Fitting a helical minibinder to a thioredoxin surface

The chemical problem at this site is that greasy and charged groups sit side by side. The target, a thioredoxin from a Spirochaetaceae bacterium, presents a leucine and a phenylalanine on its loops, along with an aspartate, arginines, threonines and glycines. A binder has to cover the nonpolar groups while leaving the charges with a partner or access to water.

Target sequence: MTSVQSVQDMENVVLSNTWVCIFFTRSNCAASAADLPRVRRMLNKFSDMVGCIFNIDDEPAAAGRYLVFDTPAVIVYFNGKPVIRQTGGVTPNEIYNALQQMHQQQDLS

Starting binder, 70 residues: SELERLKRALEKARKAVKIAFKAGDVEQIFSLVTPMEHLLRKLAKFGMFKLVRKRLKELRRIKRKARAMQ

This is the structural model for those sequences.
Amino acid sequence: MTSVQSVQDMENVVLSNTWVCIFFTRSNCAASAADLPRVRRMLNKFSDMVGCIFNIDDEPAAAGRYLVFDTPAVIVYFNGKPVIRQTGGVTPNEIYNALQQMHQQQDLS
Amino acid sequence: SELERLKRALEKARKAVKIAFKAGDVEQIFSLVTPMEHLLRKLAKFGMFKLVRKRLKELRRIKRKARAMQ
């Protein structure tokens, strides 16, 4: 997973890759530190997934752009559009199940 | 402090709701509900019950107005 420090750079990643997962963190967030390894392990199961880490303290505009006001949070994009959004806590198993289901739907079409 | 951080985060979310209403962006309004409820649950753990009750009433109004805009 790659750290991204600006909204502009993150938009470029989201628009340039088919699947992007943004893990939102902030400085001194124990819950984010605990959940990041679980999310990383889950994302490694998808070879087509680009994983990014975005610290919302690094850019004040991030909260308004992504509608993320506390951490941890996750947004997954498919072809530049948000398809998974967890902003009231992060549950890696639920994200995994949703991603697996979406990948199966692609295979069946 | 953590309490002050959460209060500031709530105010940022409330500001984002006002902007979304002004823009007529119903999907963005609904996207803001879950983050605001999350902040309010944390504020309740700090004993901010009057504030939380007030903002939950506000959220119910926000959802009703957004549904009417669809």
């Amino acid at each position: 997973m790659t750290s991204v420090q600006s909204v502009q750079d993150m938009e470029n990643v989201v628009l340039s890759n088919t699947w992007v997962c943004i893990f939102f963190t902030r400085s001194n967030c124990a819950a984010s530190a605990a959940d990041l390894p679980r999310v990383r392990r889950m994302l490694n199961k998808f070879s087509d997934m680009v994983g990014c880490i975005f610290n919302i303290d690094d850019e004040p505009a991030a909260a308004g752009r992504y509608l993320v006001f506390d951490t941890p949070a996750v947004i997954v994009y498919f072809n530049g559009k948000p398809v998974i959004r967890q902003t009231g806590g992060v549950t890696p198993n639920e994200i995994y199940n949703a991603l697996q289901q979406m990948h199966q739907q692609q295979d069946l079409s | 402090s953590e309490l002050e951080r959460l209060k500031r985060a709530l105010e940022k979310a409330r500001k984002a709701v006002k902007i979304a209403f002004k823009a007529g962006d119903v999907e963005q309004i609904f996207s803001l509900v879950t983050p605001m409820e999350h902040l309010l649950r944390k504020l309740a753990k700090f004993g901010m019950f009057k504030l939380v009750r007030k903002r939950l009433k506000e959220l119910r109004r926000i959802k009703r107005k957004a549904r009417a805009m669809q």

All structures and outcomes here come from computation, and none has been measured.

The starting design uses two helices. Binder A9, K12 and A13 on helix 1 and L32 and P35 on helix 2 surround target F69, while binder Q28 and L32 cover target L67. Binder R5 and K42 form salt bridges with target D70, and binder E2 forms one with target R26. Every edit is to the binder, and each step is compared with the current lead, initially this design.

The first step is P35L, replacing a helix 2 proline that rests against target F69. The variant comes out far behind in the prediction. It has no reliable placement on the target, so there are no new contacts to read. Leucine normally suits a helix better than proline, but its bulk may not fit here.

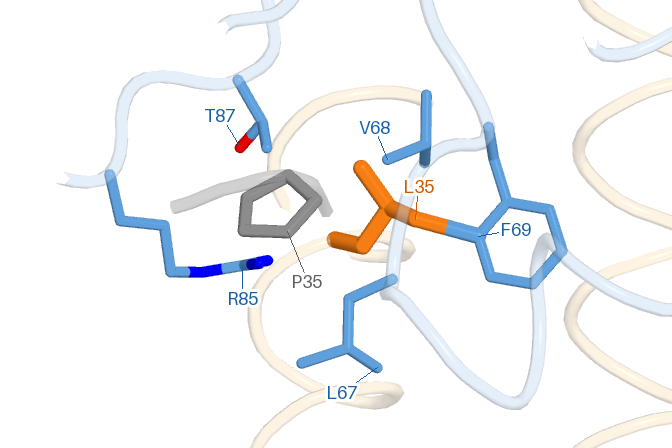
P35L near target L67, F69 and T87, with the old side chain in gray, the new one in orange and target residues in blue. In every panel, a dashed line is a polar contact in that particular model; the description keeps to bonds found in a majority of the models.

Step 2 combines L32I and T34I on helix 2. L32 lies against target L67 and F69, and T34 grazes target T87. The pair is superior by the score and becomes the current lead. I32 keeps both hydrophobic partners, and I34 brushes target T87 and G88. Elsewhere, binder A16 gains contact with target F69 as A9 loses it, and binder H38 gives up its hydrogen bond and packing with target D70. The isoleucines may seat the helices a little better, though neither can be credited separately.

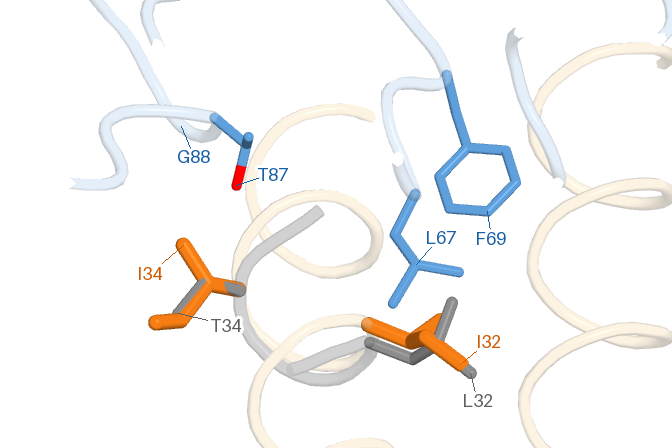
L32I and T34I with target L67, F69, T87 and G88.

Next come R5G and H38N. R5 pairs with target D70 and lies along the like-charged target R26, while H38 sits on target G88. By the score, the result is far inferior, and no trustworthy complex emerges. Glycine cannot make the salt bridge and tends to loosen a helix, and asparagine offers less surface than histidine. Either could be responsible.

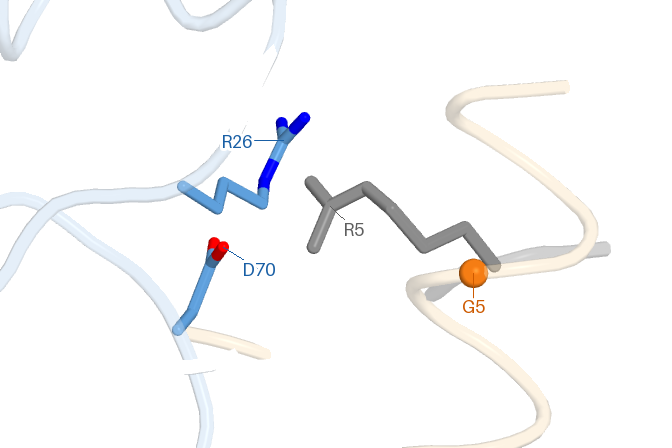
R5G laid onto the earlier design's pose, beside target R26 and D70.

Step 4 introduces E2D and R41D. E2 on helix 1 forms the salt bridge with target R26, and R41 on helix 2 only skims target G88. The prediction puts this variant far behind, with its position unresolved. D2 keeps the charge on a shorter arm, whereas D41 reverses a charge, and aspartate is a poor helix former in both places. Their effects cannot be separated.

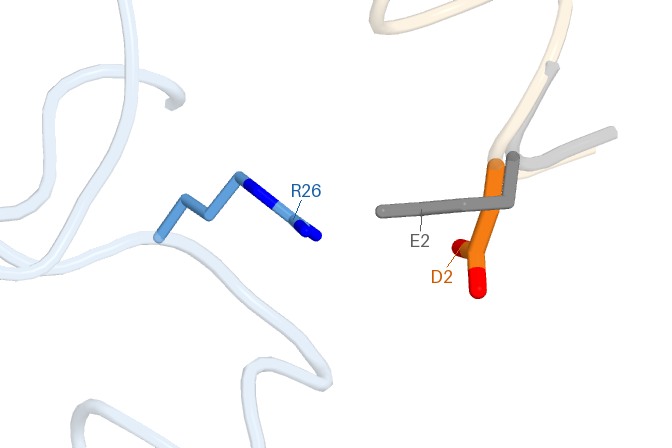
E2D superimposed on the earlier design's pose, with target R26.

In step 5, L39V alters a helix 2 leucine that leans on target D70 in the current lead. This proves far inferior by the score, leaving no dependable binding mode. Valine is shorter and branches next to the backbone, so it may fail to fill the space leucine occupies.

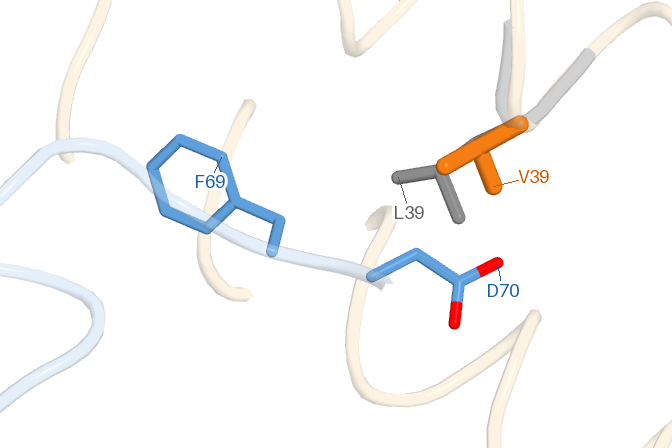
L39V placed on the earlier design's pose, near target F69 and D70.

Step 6 is Q28A, at a helix 2 glutamine that touches target L67. It comes out far behind in the prediction, and the binder finds no convincing position. A glutamine's methylene groups can cover a hydrophobic neighbor, and alanine probably lacks that reach.

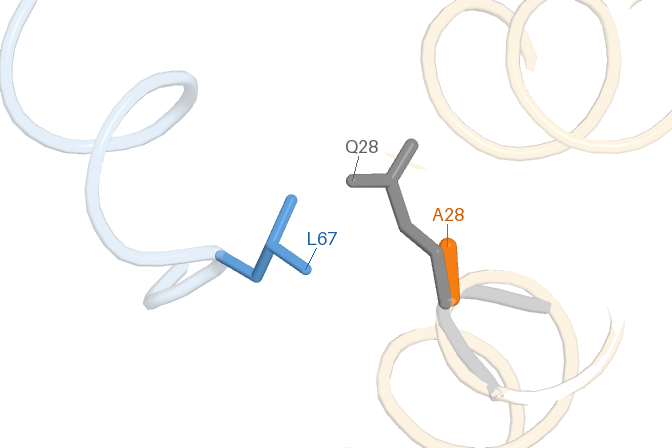
Q28A laid onto the earlier design's pose, next to target L67.

R5L and S31A make up step 7. R5 contacts target R26 and D70, and S31 on helix 2 has only glancing contact with target L67, R85 and T87. Together they are far inferior by the score, with the docking left uncertain. Leucine removes a possible repulsion from target R26 but also the salt bridge to target D70. Losing that bridge is a plausible cause, although S31A may contribute.

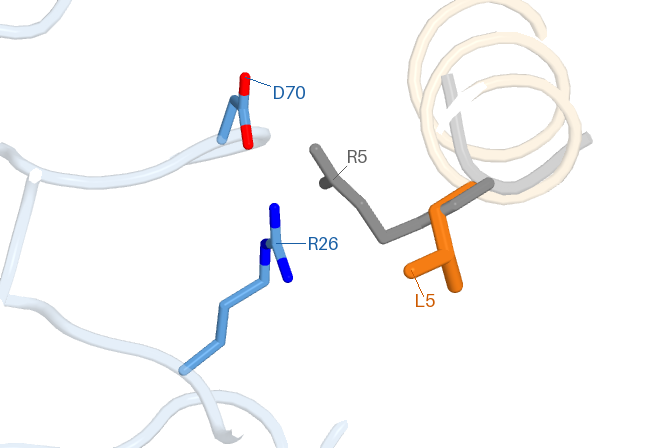
R5L overlaid on the earlier design's pose, with target R26 and D70.

Step 8 returns to the glutamine against target L67 with Q28I. The variant falls far behind in the prediction and has no credible pose. Since alanine and isoleucine both fare badly, nonpolar character is evidently not enough. Glutamine's flexible reach or its polar tip may be what matters.

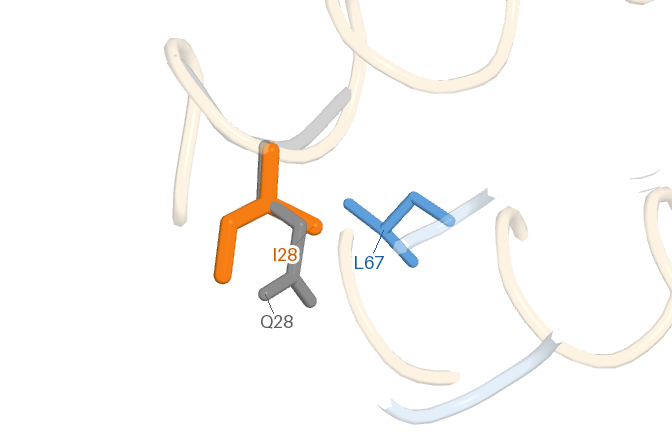
Q28I on the earlier design's pose, beside target L67.

Step 9 is L39K, at the leucine adjoining target D70. By the score it is far inferior, and its placement is unreliable. Lysine could in principle pair with the aspartate, but binder R5 and K42 already do. Taken with the valine result, this suggests that the position needs leucine's particular nonpolar shape.

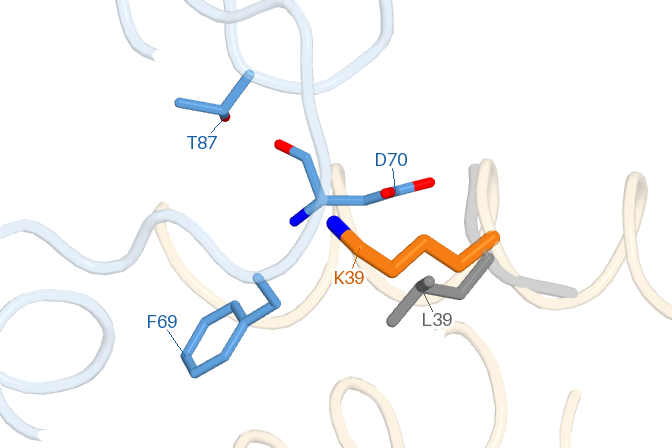
L39K laid onto the earlier design's pose, near target F69, D70 and T87.

Step 10 pairs P35H with H38Q. In the current lead, P35 touches target F69 and T87, and H38 lies over target G88. The prediction leaves the pair far behind, without a settled complex. Histidine may crowd the proline's space, and glutamine takes away the ring at 38, but the loss cannot be assigned to either.

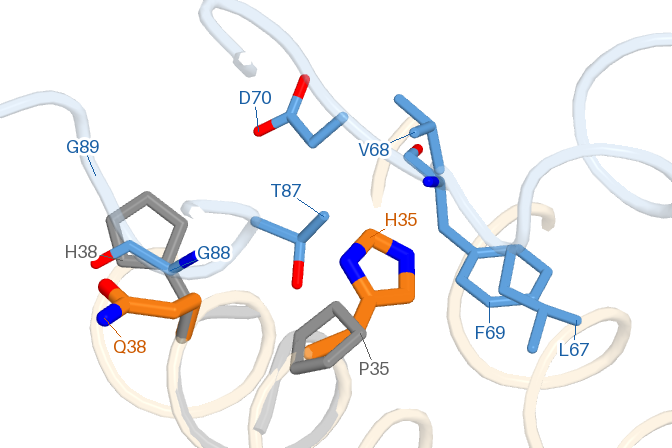
P35H and H38Q superimposed on the earlier design's pose, with target F69, D70, T87 and G88.

E2I and A13I follow, both on helix 1. E2 pairs with target R26, and A13 sits against target F69. This design is far inferior by the score and cannot be placed with confidence. One edit removes a charge partner and the other adds bulk beside the aromatic ring, so there are two possible causes.

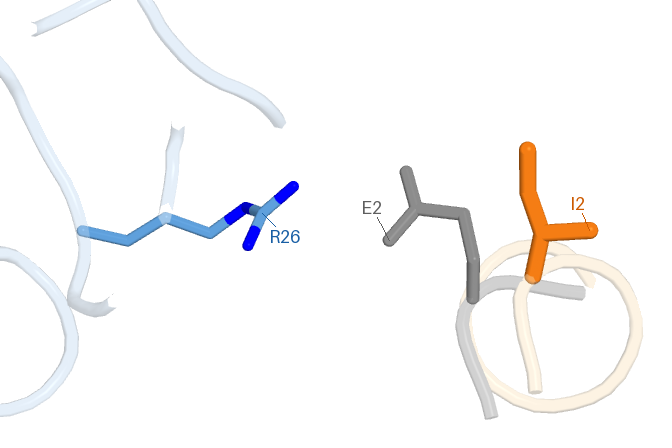
E2I placed on the earlier design's pose, beside target R26.

Step 12 is P35F, again at the proline meeting target F69 and T87. It comes out far behind in the prediction, with no well-defined pose. Aromatic rings often pair favorably, but a second ring probably has no room here, which agrees with the leucine result.

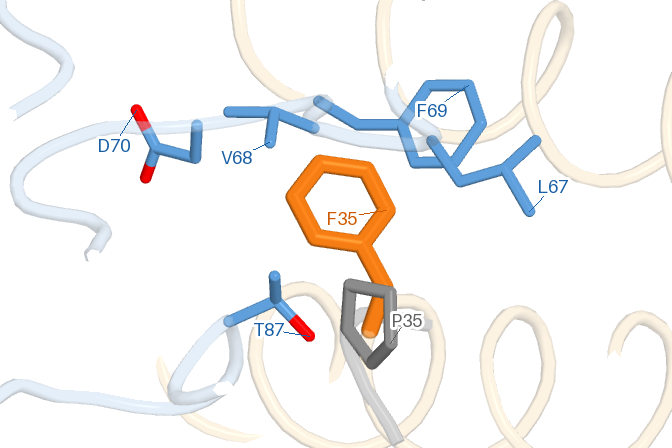
P35F overlaid on the earlier design's pose, among target L67, F69, D70 and T87.

In step 13, R41H replaces the arginine that makes a passing contact with target G88. The variant is far inferior by the score, and its docking is unresolved. So marginal a contact does not explain so large a loss.

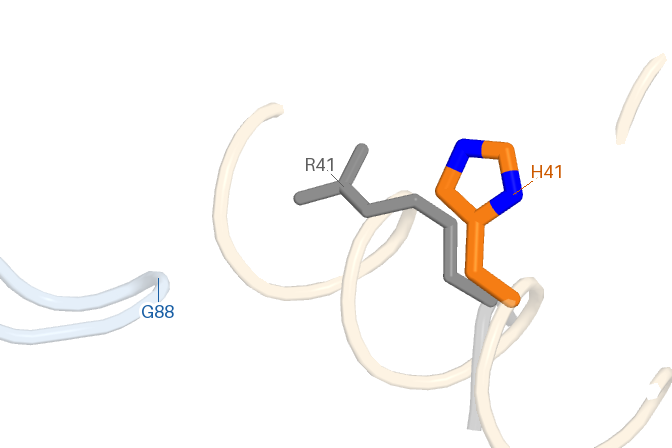
R41H near target G88.

Step 14 is H38K, at the histidine resting on target G88. The prediction places it far behind and yields no reliable complex. Glycine leaves the target's backbone exposed, and a flat ring may cover it better than a flexible charged chain. That reading also fits the asparagine and glutamine variants, although both carry a second edit.

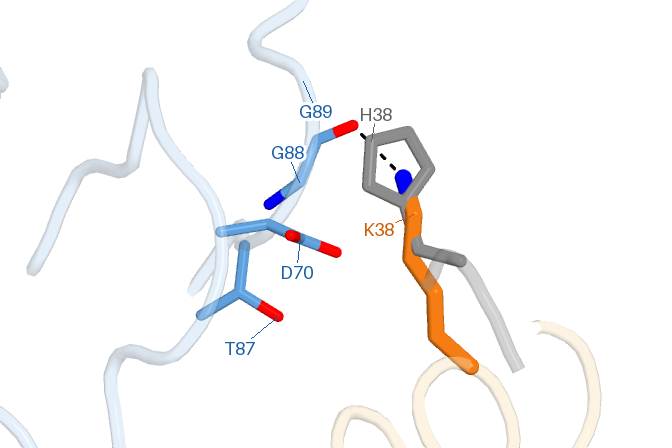
H38K with target D70, T87, G88 and G89.

Step 15 is S31M, at the serine that lightly brushes target L67, R85 and T87. This design is far superior by the score and takes over as the current lead, retaining I32 and I34. M31 now makes solid contact with target L67 and with R85, which lies on a strand. Its long, flexible side chain probably fills space that serine leaves open, covering the leucine and perhaps the nonpolar stem of the arginine.

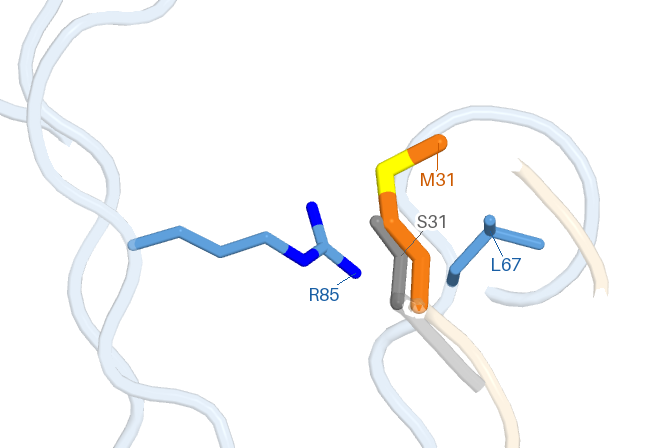
S31M with target L67 and R85.

Step 16 tries P35L on this new background, together with G47E. P35 still meets target F69 and T87, while G47 is in a binder loop with no persistent target contact. The combination comes out far behind in the prediction, with no believable placement. P35L alone has already done badly, making it the likelier cause, though replacing a loop glycine could also strain the binder.

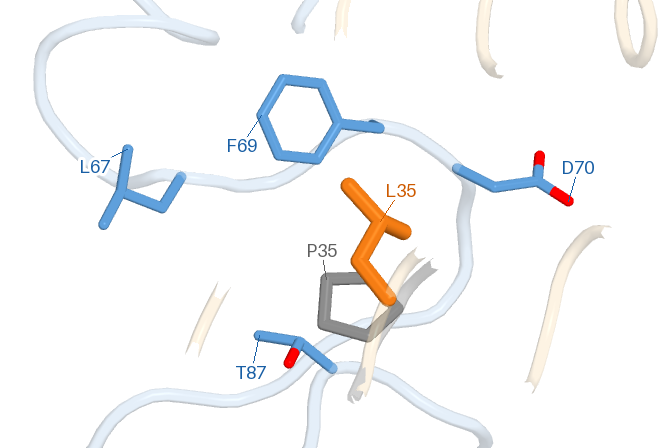
P35L laid onto the earlier design's pose, near target L67, F69, D70 and T87.

Step 17 puts P35E at the same contact with target F69 and T87. By the score it is far inferior. The binder shifts, and E35 touches target F69 but not T87. Binder Q28 leaves target L67, and binder R5 moves off target R26 and hydrogen bonds to the backbone of target G88. Binder A9 regains target F69, while binder R8 approaches the like charge of target R26. As with the other replacements for this proline, a larger side chain seems to upset the fit, here with the likely added cost of a charge beside a nonpolar ring.

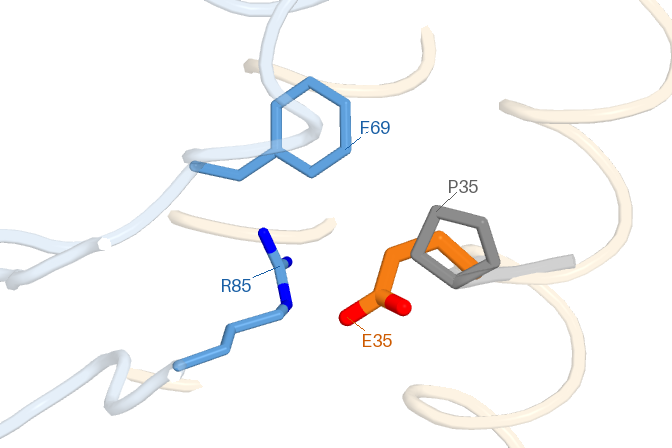
P35E near target F69 and R85, with the old binder laid onto the new pose.

Step 18 is I34L, at the isoleucine that grazes target T87 and G88. It comes out behind in the prediction, by a plain but not large margin. L34 has no lasting contact with the target. Isoleucine's branch near the backbone may reach this loop in a way that leucine's more distant branch does not.

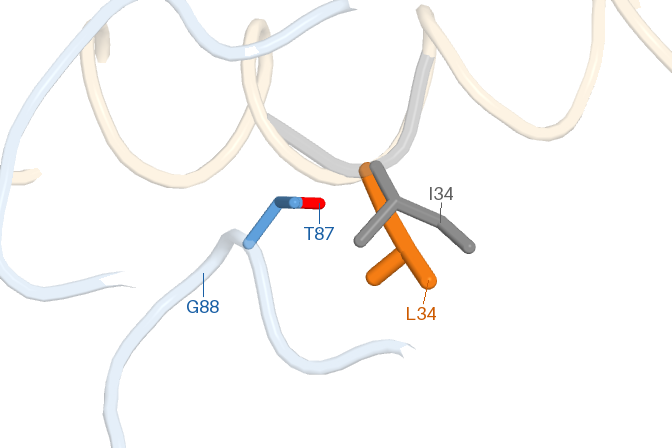
I34L beside target T87 and G88.

The best design overall is the one from step 15, carrying S31M, L32I and T34I. It is far superior to the start by the score, and its interface is predicted with confidence.

Final binder: SELERLKRALEKARKAVKIAFKAGDVEQIFMIVIPMEHLLRKLAKFGMFKLVRKRLKELRRIKRKARAMQ

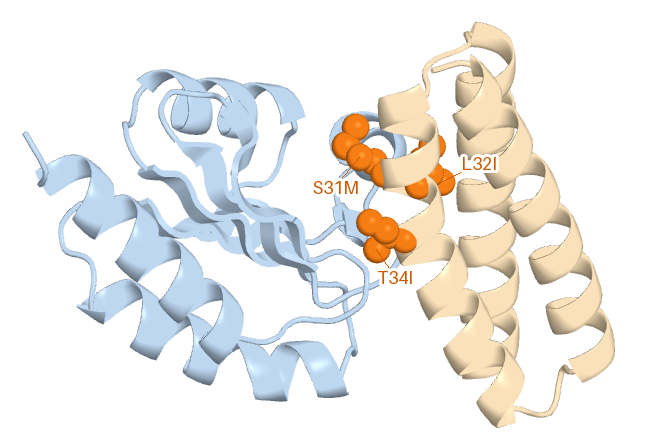
The final complex, with the target in pale blue, the binder in pale orange and side chains that differ from the start as orange spheres.

On this target, the predictions favor close nonpolar coverage of L67 and F69. Binder K12, A13, A16, I32 and P35 enclose target F69, while binder Q28, M31 and I32 cover target L67. The clearest single gain comes from a long, flexible, nonpolar side chain at binder position 31 that also reaches target R85. Position 35 favors compact proline, position 28 favors glutamine over alanine or isoleucine, and position 34 favors isoleucine over leucine.

Around that patch, the modelled interface pairs target D70 with positive side chains at binder positions 5 and 42, with leucine alongside at 39. Binder H38 covers target G88 and hydrogen bonds to its backbone in the final model. The salt bridge from binder E2 is absent from that model, so its importance is uncertain. The predictions argue against bulk or negative charge at 35, valine or lysine at 39, lysine at 38, and histidine at 41 despite that position's faint contact. More tentatively, since the evidence comes from paired edits, they also favor keeping the arginine at 5.